User: The target is a UPF0149 family protein from Pseudomonadota.

Target sequence: MSAMATSYIVCSRALARARTELGAAECHGLLCGMLCGVEERAPQRWLEEVLGPPARVQKGKDDCRDELLRVLTETVRTLWSGRCNFAPLLPDDNAGLGVRSKALAAWCSGFLYGIGSAGDDVEARLSKNALEVLSDFSEVTRLRNDAKESKSSEADYSEIVEYMRAGVMLIFEELQGGPQPGDTVHRLH

Starting minibinder: DEAEEFFSQQLEALESGEADPATIIYRILKFARGMSPEEREEILDRAANNPDFPPTSVEYLQDFFSQ

Computed backbone of the complex, before any changes:
Amino acid sequence: MSAMATSYIVCSRALARARTELGAAECHGLLCGMLCGVEERAPQRWLEEVLGPPARVQKGKDDCRDELLRVLTETVRTLWSGRCNFAPLLPDDNAGLGVRSKALAAWCSGFLYGIGSAGDDVEARLSKNALEVLSDFSEVTRLRNDAKESKSSEADYSEIVEYMRAGVMLIFEELQGGPQPGDTVHRLH
Amino acid sequence: DEAEEFFSQQLEALESGEADPATIIYRILKFARGMSPEEREEILDRAANNPDFPPTSVEYLQDFFSQ
């Protein structure tokens, strides 16, 4: 059982205990999309979208907030590392393909919603290749609404997940990780 | 200097309610990408000694910087 699969189960349980409307995959997709597009306000907006306004937080939601903060910091660490170790939060291969495919579609739906919340200028800032990734994510959400199981679907699922890993990192790099003042002009002393 | 000014701004935003703790954590993580280990320790010490800064937020920063 990989560390990512363990994180999916822990996050799913926390979300269920807090009686949230989002599953773990959609919740993580939403975070990643907001990190790409909304920048500094992404964590607050993400937590409000998942848990609701903080004024009425219940005890189950306090534990969920702690788990969501762990998901946030791990996601930021892997997206900002400059290595190809980012991964969507999805069920492991022990889950049936139908369960994994629904989670994949939910993840893409969350991502598209999150990046779209940044407004109109995001698409103007993306390369043709990155715009194609967004279009492909939209296709994934549409196909999963109508999809039927097949034996070749295991290979297709794996290829889509690898495409998603690369595509998210491309979009993130173009919007947040390009030449930044902090990379070359940060004053350390 | 730049790090000290940045952290003071984040404490003001937290104390005024302009930003919540999760937003402040994210801003610190983003800023710290270019920091030296010494600067990171200073930020952690200041966060740990601020009563408005939640202890769980300090723990998340510690975990992040230990990597």

Advisor: Every structure and binding effect discussed here is computed rather than measured.

User: What does L29K+F31L+E39M do to the binder?

Advisor: L29 and F31 sit in helix 2 and E39 in helix 3. Their contacts are unknown, since the starting design has no reliable placement on the target. The modelled interaction gets weaker, and the mutant cannot be placed reliably either.

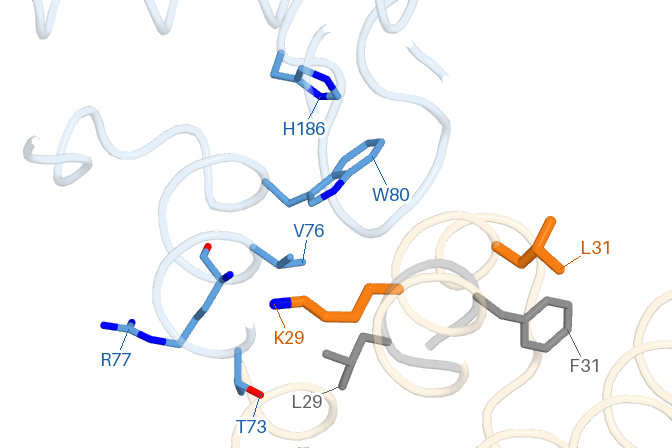
L29K and F31L with target V76, R77 and W80, showing old side chains in gray, new ones in orange and target residues in blue. Only one of the repeated predictions is pictured each time, with dashes for its possible hydrogen bonds; some don't hold up in repeat predictions, and the text doesn't count them.

User: What about F6Y, in helix 1?

Advisor: F6 has no known partner. Predicted affinity is about the same, so the starting design stays. The tyrosine adds a hydroxyl but makes no consistent target contact.

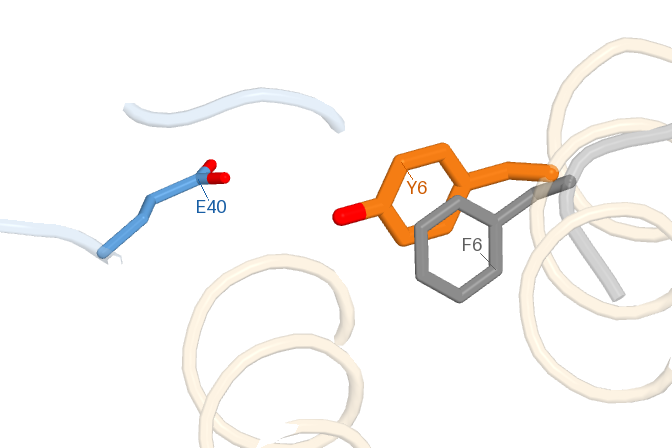
F6Y with target E40.

User: And R27I, in helix 2?

Advisor: R27's contacts are also unknown. The calculation disfavors this mutation. It removes a positive charge, but without a trustworthy pose the cause remains open.

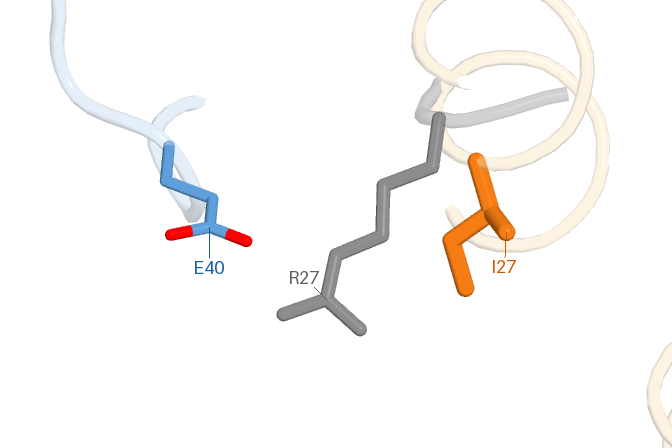
R27I with target E40.

User: How does F6Y+A22S+Y26F+L29V fare?

Advisor: These change helix 1 and three helix 2 residues, none with established contacts. The design comes out behind in the prediction. Its placement is uncertain, and no single mutation can be blamed.

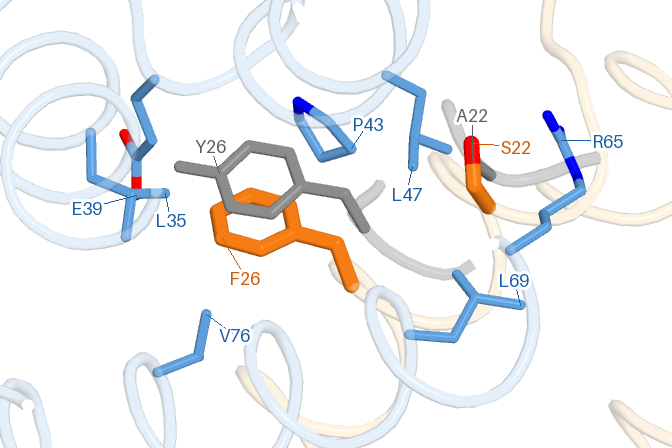
Y26F and A22S with target L35, P43 and L69.

User: What happens with D20N+Y26F+R33M?

Advisor: D20 lies in a loop and the others in helix 2, with no known partners. This is a predicted loss. Two charges and a hydroxyl disappear, but no dependable pose shows which matters.

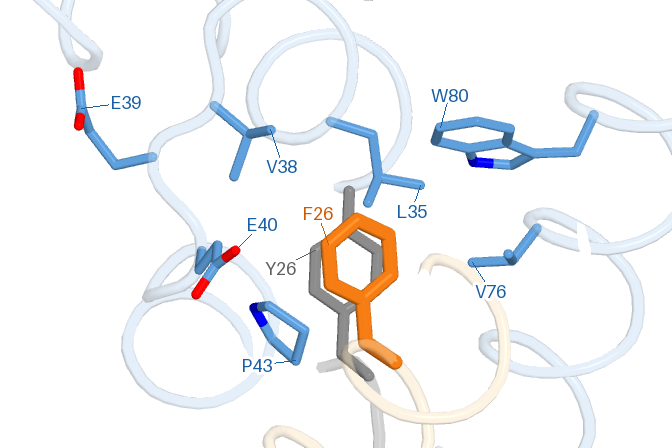
Y26F with target L35, V76 and W80.

User: And E2N+A22K+K30L+Y60R?

Advisor: These span helices 1, 2 and 4, where the original contacts are undefined. Predicted affinity is lower. The binder remains unsettled on the target, leaving the drop unexplained.

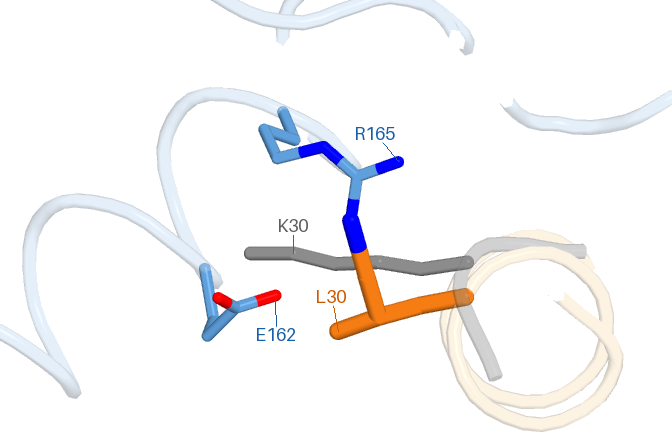
K30L with target E162 and R165, the old binder overlaid on the new pose.

User: What does Y26N+R27K+L29Q do?

Advisor: All three lie in helix 2, their partners unknown. The modelled interaction weakens. Replacing an aromatic ring and a leucine with polar amides may remove useful packing surface, though no reliable pose supports that inference.

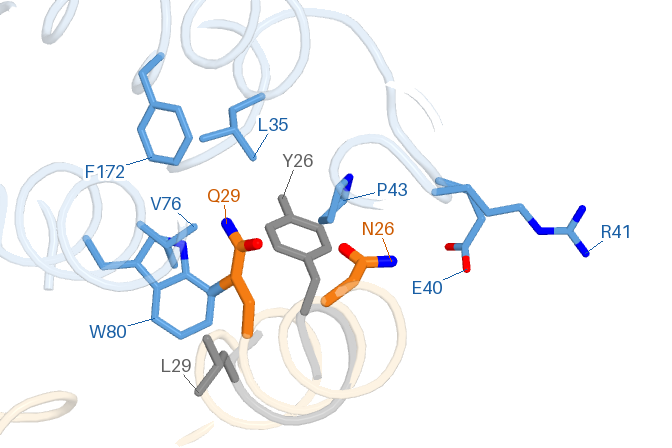
Y26N and L29Q with target L35, V76 and W80.

User: How about E2R+Y26H+E39Y?

Advisor: These residues, in helices 1, 2 and 3, have no assigned contacts. The combination is disfavored by the calculation, and the geometry is too uncertain to say why.

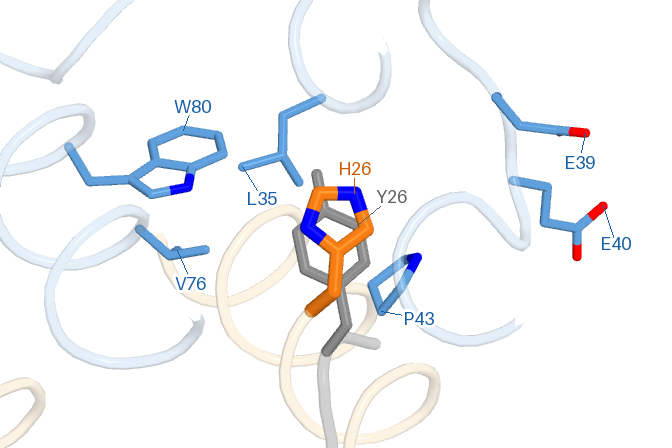
Y26H with target L35, P43 and W80.

User: What about Y26F alone?

Advisor: Y26, in helix 2, has no defined partner in the starting design. The prediction is essentially unchanged, so the mutation is not kept. The pose stays uncertain, but losing the hydroxyl seems to matter little in this background.

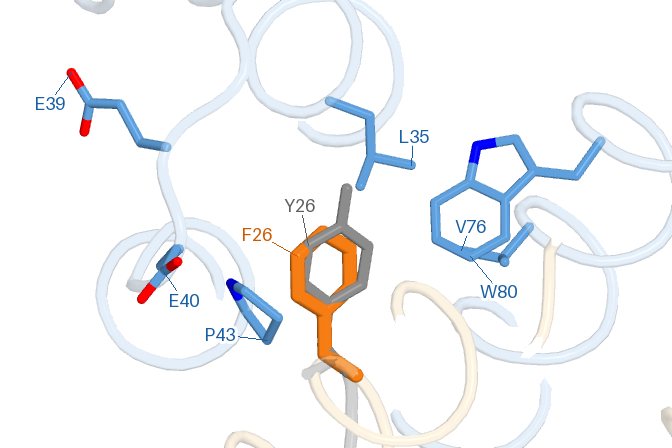
Y26F with target P43, V76 and W80.

User: And E2P+Y26P+P37E+E42Q?

Advisor: These fall in helices 1, 2 and 3, again without known contacts. The design falls behind in the prediction and has no credible pose. Proline lacks a backbone NH and could disrupt helix 2, although its effect is not isolated.

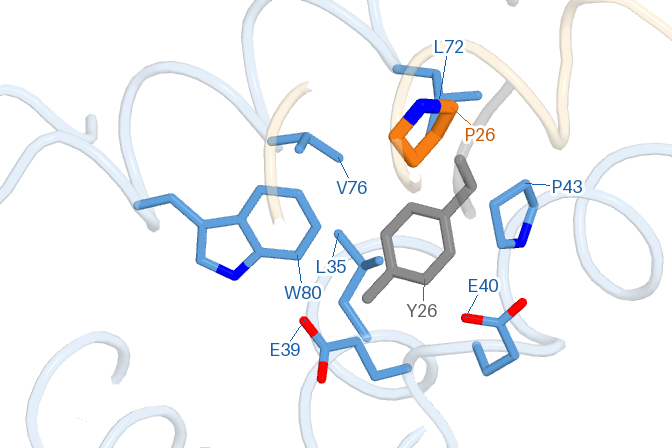
Y26P with target L35, L72 and W80.

User: What does T23I+F31N+E39L+Y60N do?

Advisor: T23 and F31 are in helix 2, E39 in helix 3 and Y60 in helix 4, all without established partners. The modelled interaction gets stronger, making this the best design so far, and all four mutations carry forward.

The binder now has a defined pose. Its I23 rests against target Q44, N31 against target V185 and N60 against target T73, while L39 has no lasting contact. Isoleucine may add packing surface and the smaller asparagines may let the helices approach, but the credit belongs to the set.

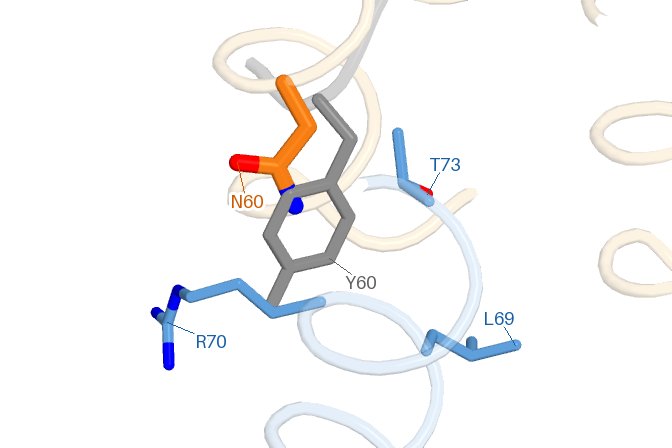
Y60N with target L69, R70 and T73, the old binder overlaid on the new pose.

User: Building on that, what about F6M+L29F+K30E+G34R?

Advisor: Binder F6, in helix 1, touches target L188. In helix 2, L29 meets target T73 and V76, K30 lies against target W80, and G34 grazes target G182. Predicted affinity stays about level, and the mutations are not kept.

The pose shifts. Binder F29 extends its contacts to target R77 and W80, and E30 still touches W80, but M6 and R34 find no stable partner. Elsewhere, binder S57 gains a hydrogen bond to target T73, while R33 loses target P181. The gains and losses may cancel.

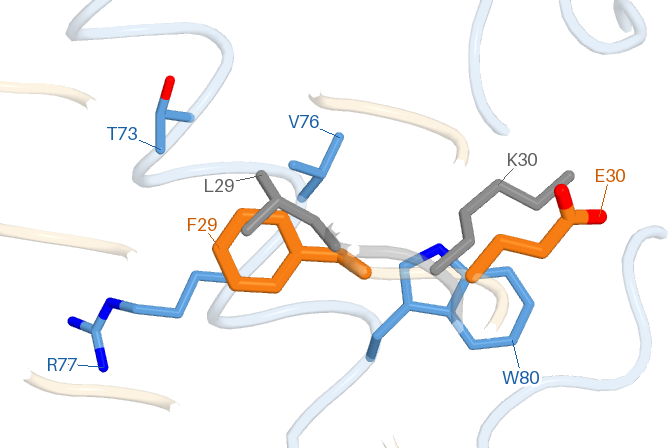
L29F and K30E with target T73, V76, R77 and W80.

User: How does Q10R+L29V+F64V fare?

Advisor: Binder Q10, in helix 1, has no regular contact. L29 touches target T73 and V76, and F64, in helix 4, touches target R77. The result is a large predicted gain, and this becomes the best design so far.

Binder V29 now sits against target V76 and R77, V64 also meets R77, and R10 stays uninvolved. The binder shifts, bringing its D20, A22 and R33 against target Q44, P43 and S81, respectively, while its F6 leaves target L188 and R33 leaves P181. The smaller valines may allow closer seating. However, none of these mutations is isolated, and L29V also appears in an earlier disfavored combination.

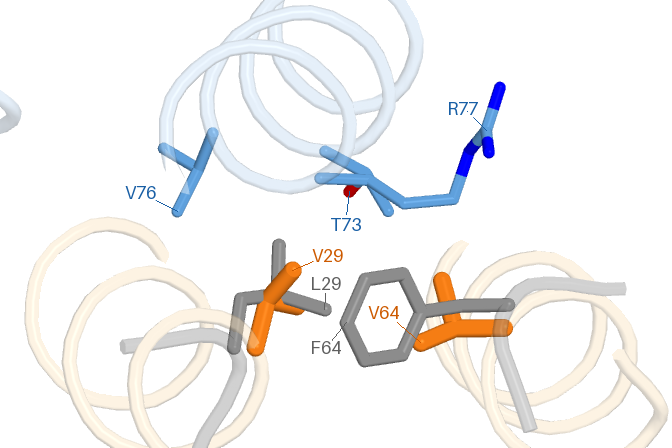
L29V and F64V with target T73, V76 and R77.

User: What about A22S alone?

Advisor: Binder A22, in helix 2, is packed against target P43. Predicted affinity is far lower. The binder adopts a different pose, with S22 touching target L69 and L72 and hydrogen bonding to T73 and the L69 backbone. The spot beside P43 probably suits a small nonpolar group, and new hydrogen bonds in another pose need not compensate for leaving it.

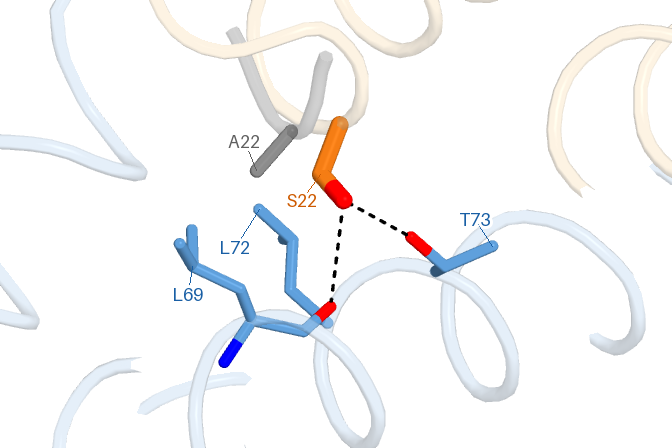
A22S with target L69, L72 and T73, the old binder overlaid on the new pose.

User: And A22F+R33H+N60S+Q67L?

Advisor: Binder A22 touches target P43, and R33 hydrogen bonds to the target S81 backbone. N60 rests on target R70 and T73, while Q67, at the binder's tail, hydrogen bonds to target R77. The calculation strongly disfavors this design, and no reliable pose remains. Phenylalanine may be too bulky at 22, but the simultaneous changes to polar contacts could also be responsible.

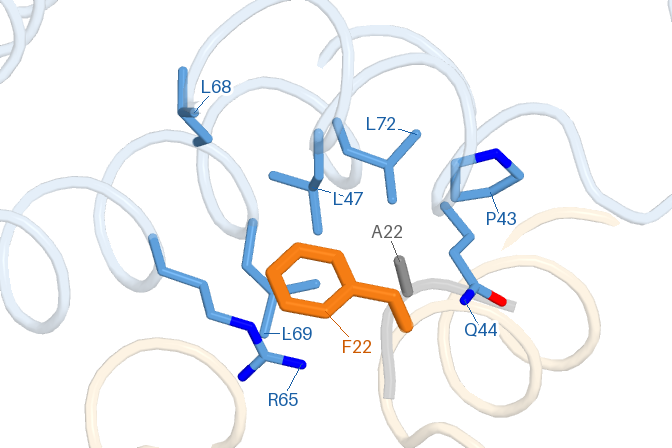
A22F with target P43, L47 and L69.

User: What does F6Y do in the current background?

Advisor: Binder F6, in helix 1, now has no consistent target contact. The mutant comes out ahead in the prediction and becomes the best design so far. Both Y6 and its neighbor F7 lie against target L188, suggesting that aromatic packing helps secure helix 1. The contacts do not explain the hydroxyl's role. F6Y is neutral in the starting design, so its benefit apparently depends on the rest of the interface.

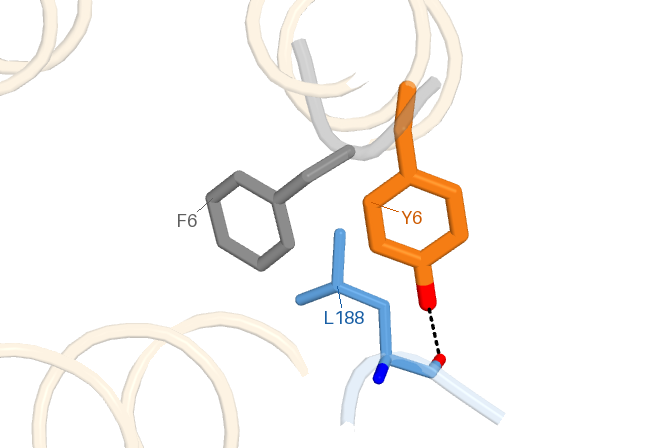
F6Y with target L188, the old binder overlaid on the new pose.

User: How about R27E+M35L+T56S?

Advisor: Binder R27, in helix 2, forms a salt bridge with target E40 and a hydrogen bond to the target L188 backbone. M35, in a loop, touches target T184, and T56, in helix 4, touches target D66. The modelled interaction gets much weaker.

Binder E27 only brushes target Q44, L35 has no persistent partner, and S56 just skims target R77. The pose shifts, adding contacts with target L69, W80 and Q176 but separating binder F7, D20 and A22 from their partners. Repulsion from target E40 is a plausible cause, though the other two mutations may contribute.

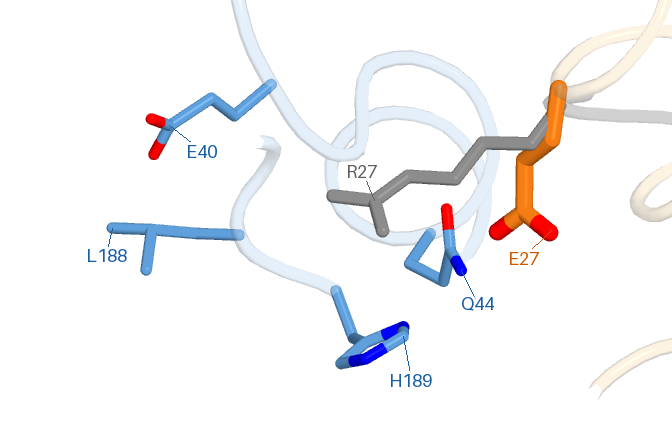
R27E with target E40, Q44 and L188.

User: Which design is best overall?

Advisor: It is the one carrying F6Y+Q10R+T23I+L29V+F31N+E39L+Y60N+F64V. Its predicted affinity is far higher than that of the starting design, and its modelled interface is well defined.

Final sequence: DEAEEYFSQRLEALESGEADPAIIIYRIVKNARGMSPELREEILDRAANNPDFPPTSVENLQDVFSQ

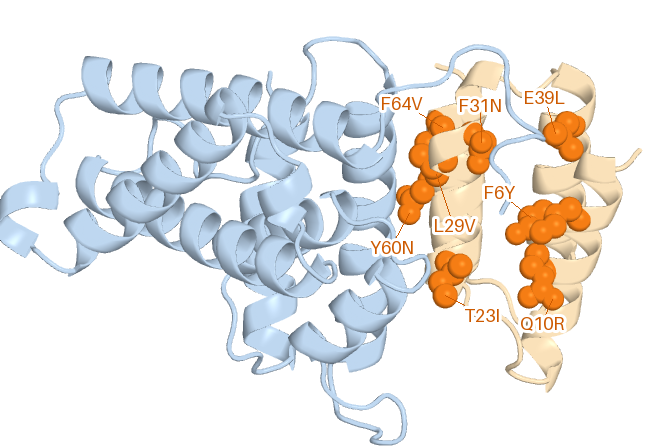
The final complex, with the target in pale blue, the binder in pale orange and side chains that differ from the start as orange spheres.

User: What does this target want from a binder?

Advisor: The predictions favor an interface built around binder helix 2. They support a small nonpolar residue at 22 against target P43, an aromatic at 26 against target L35, P43, V76 and W80, and a positive charge at 27 beside target E40. Aliphatic binder residues fill in around these, with I23 on target R41 and Q44, I25 on L69, and V29 on V76 and R77. Binder K30 lies against target W80, R33 bonds to the target S81 backbone, and N31, G34 and M35 gather at target T184.

On the flanks, the predictions favor aromatic Y6 and F7 against target L188, and compact helix 4 residues, with T56 on target D66, N60 on R70 and T73, and V64 on R77. Many of these preferences rest on contacts or grouped mutations alone.

The clearest thing to avoid is serine at binder position 22. More tentatively, the predictions argue against bulk at 22, removing or reversing the charge at 27, and replacing the ring at 26 with proline or a small polar side chain.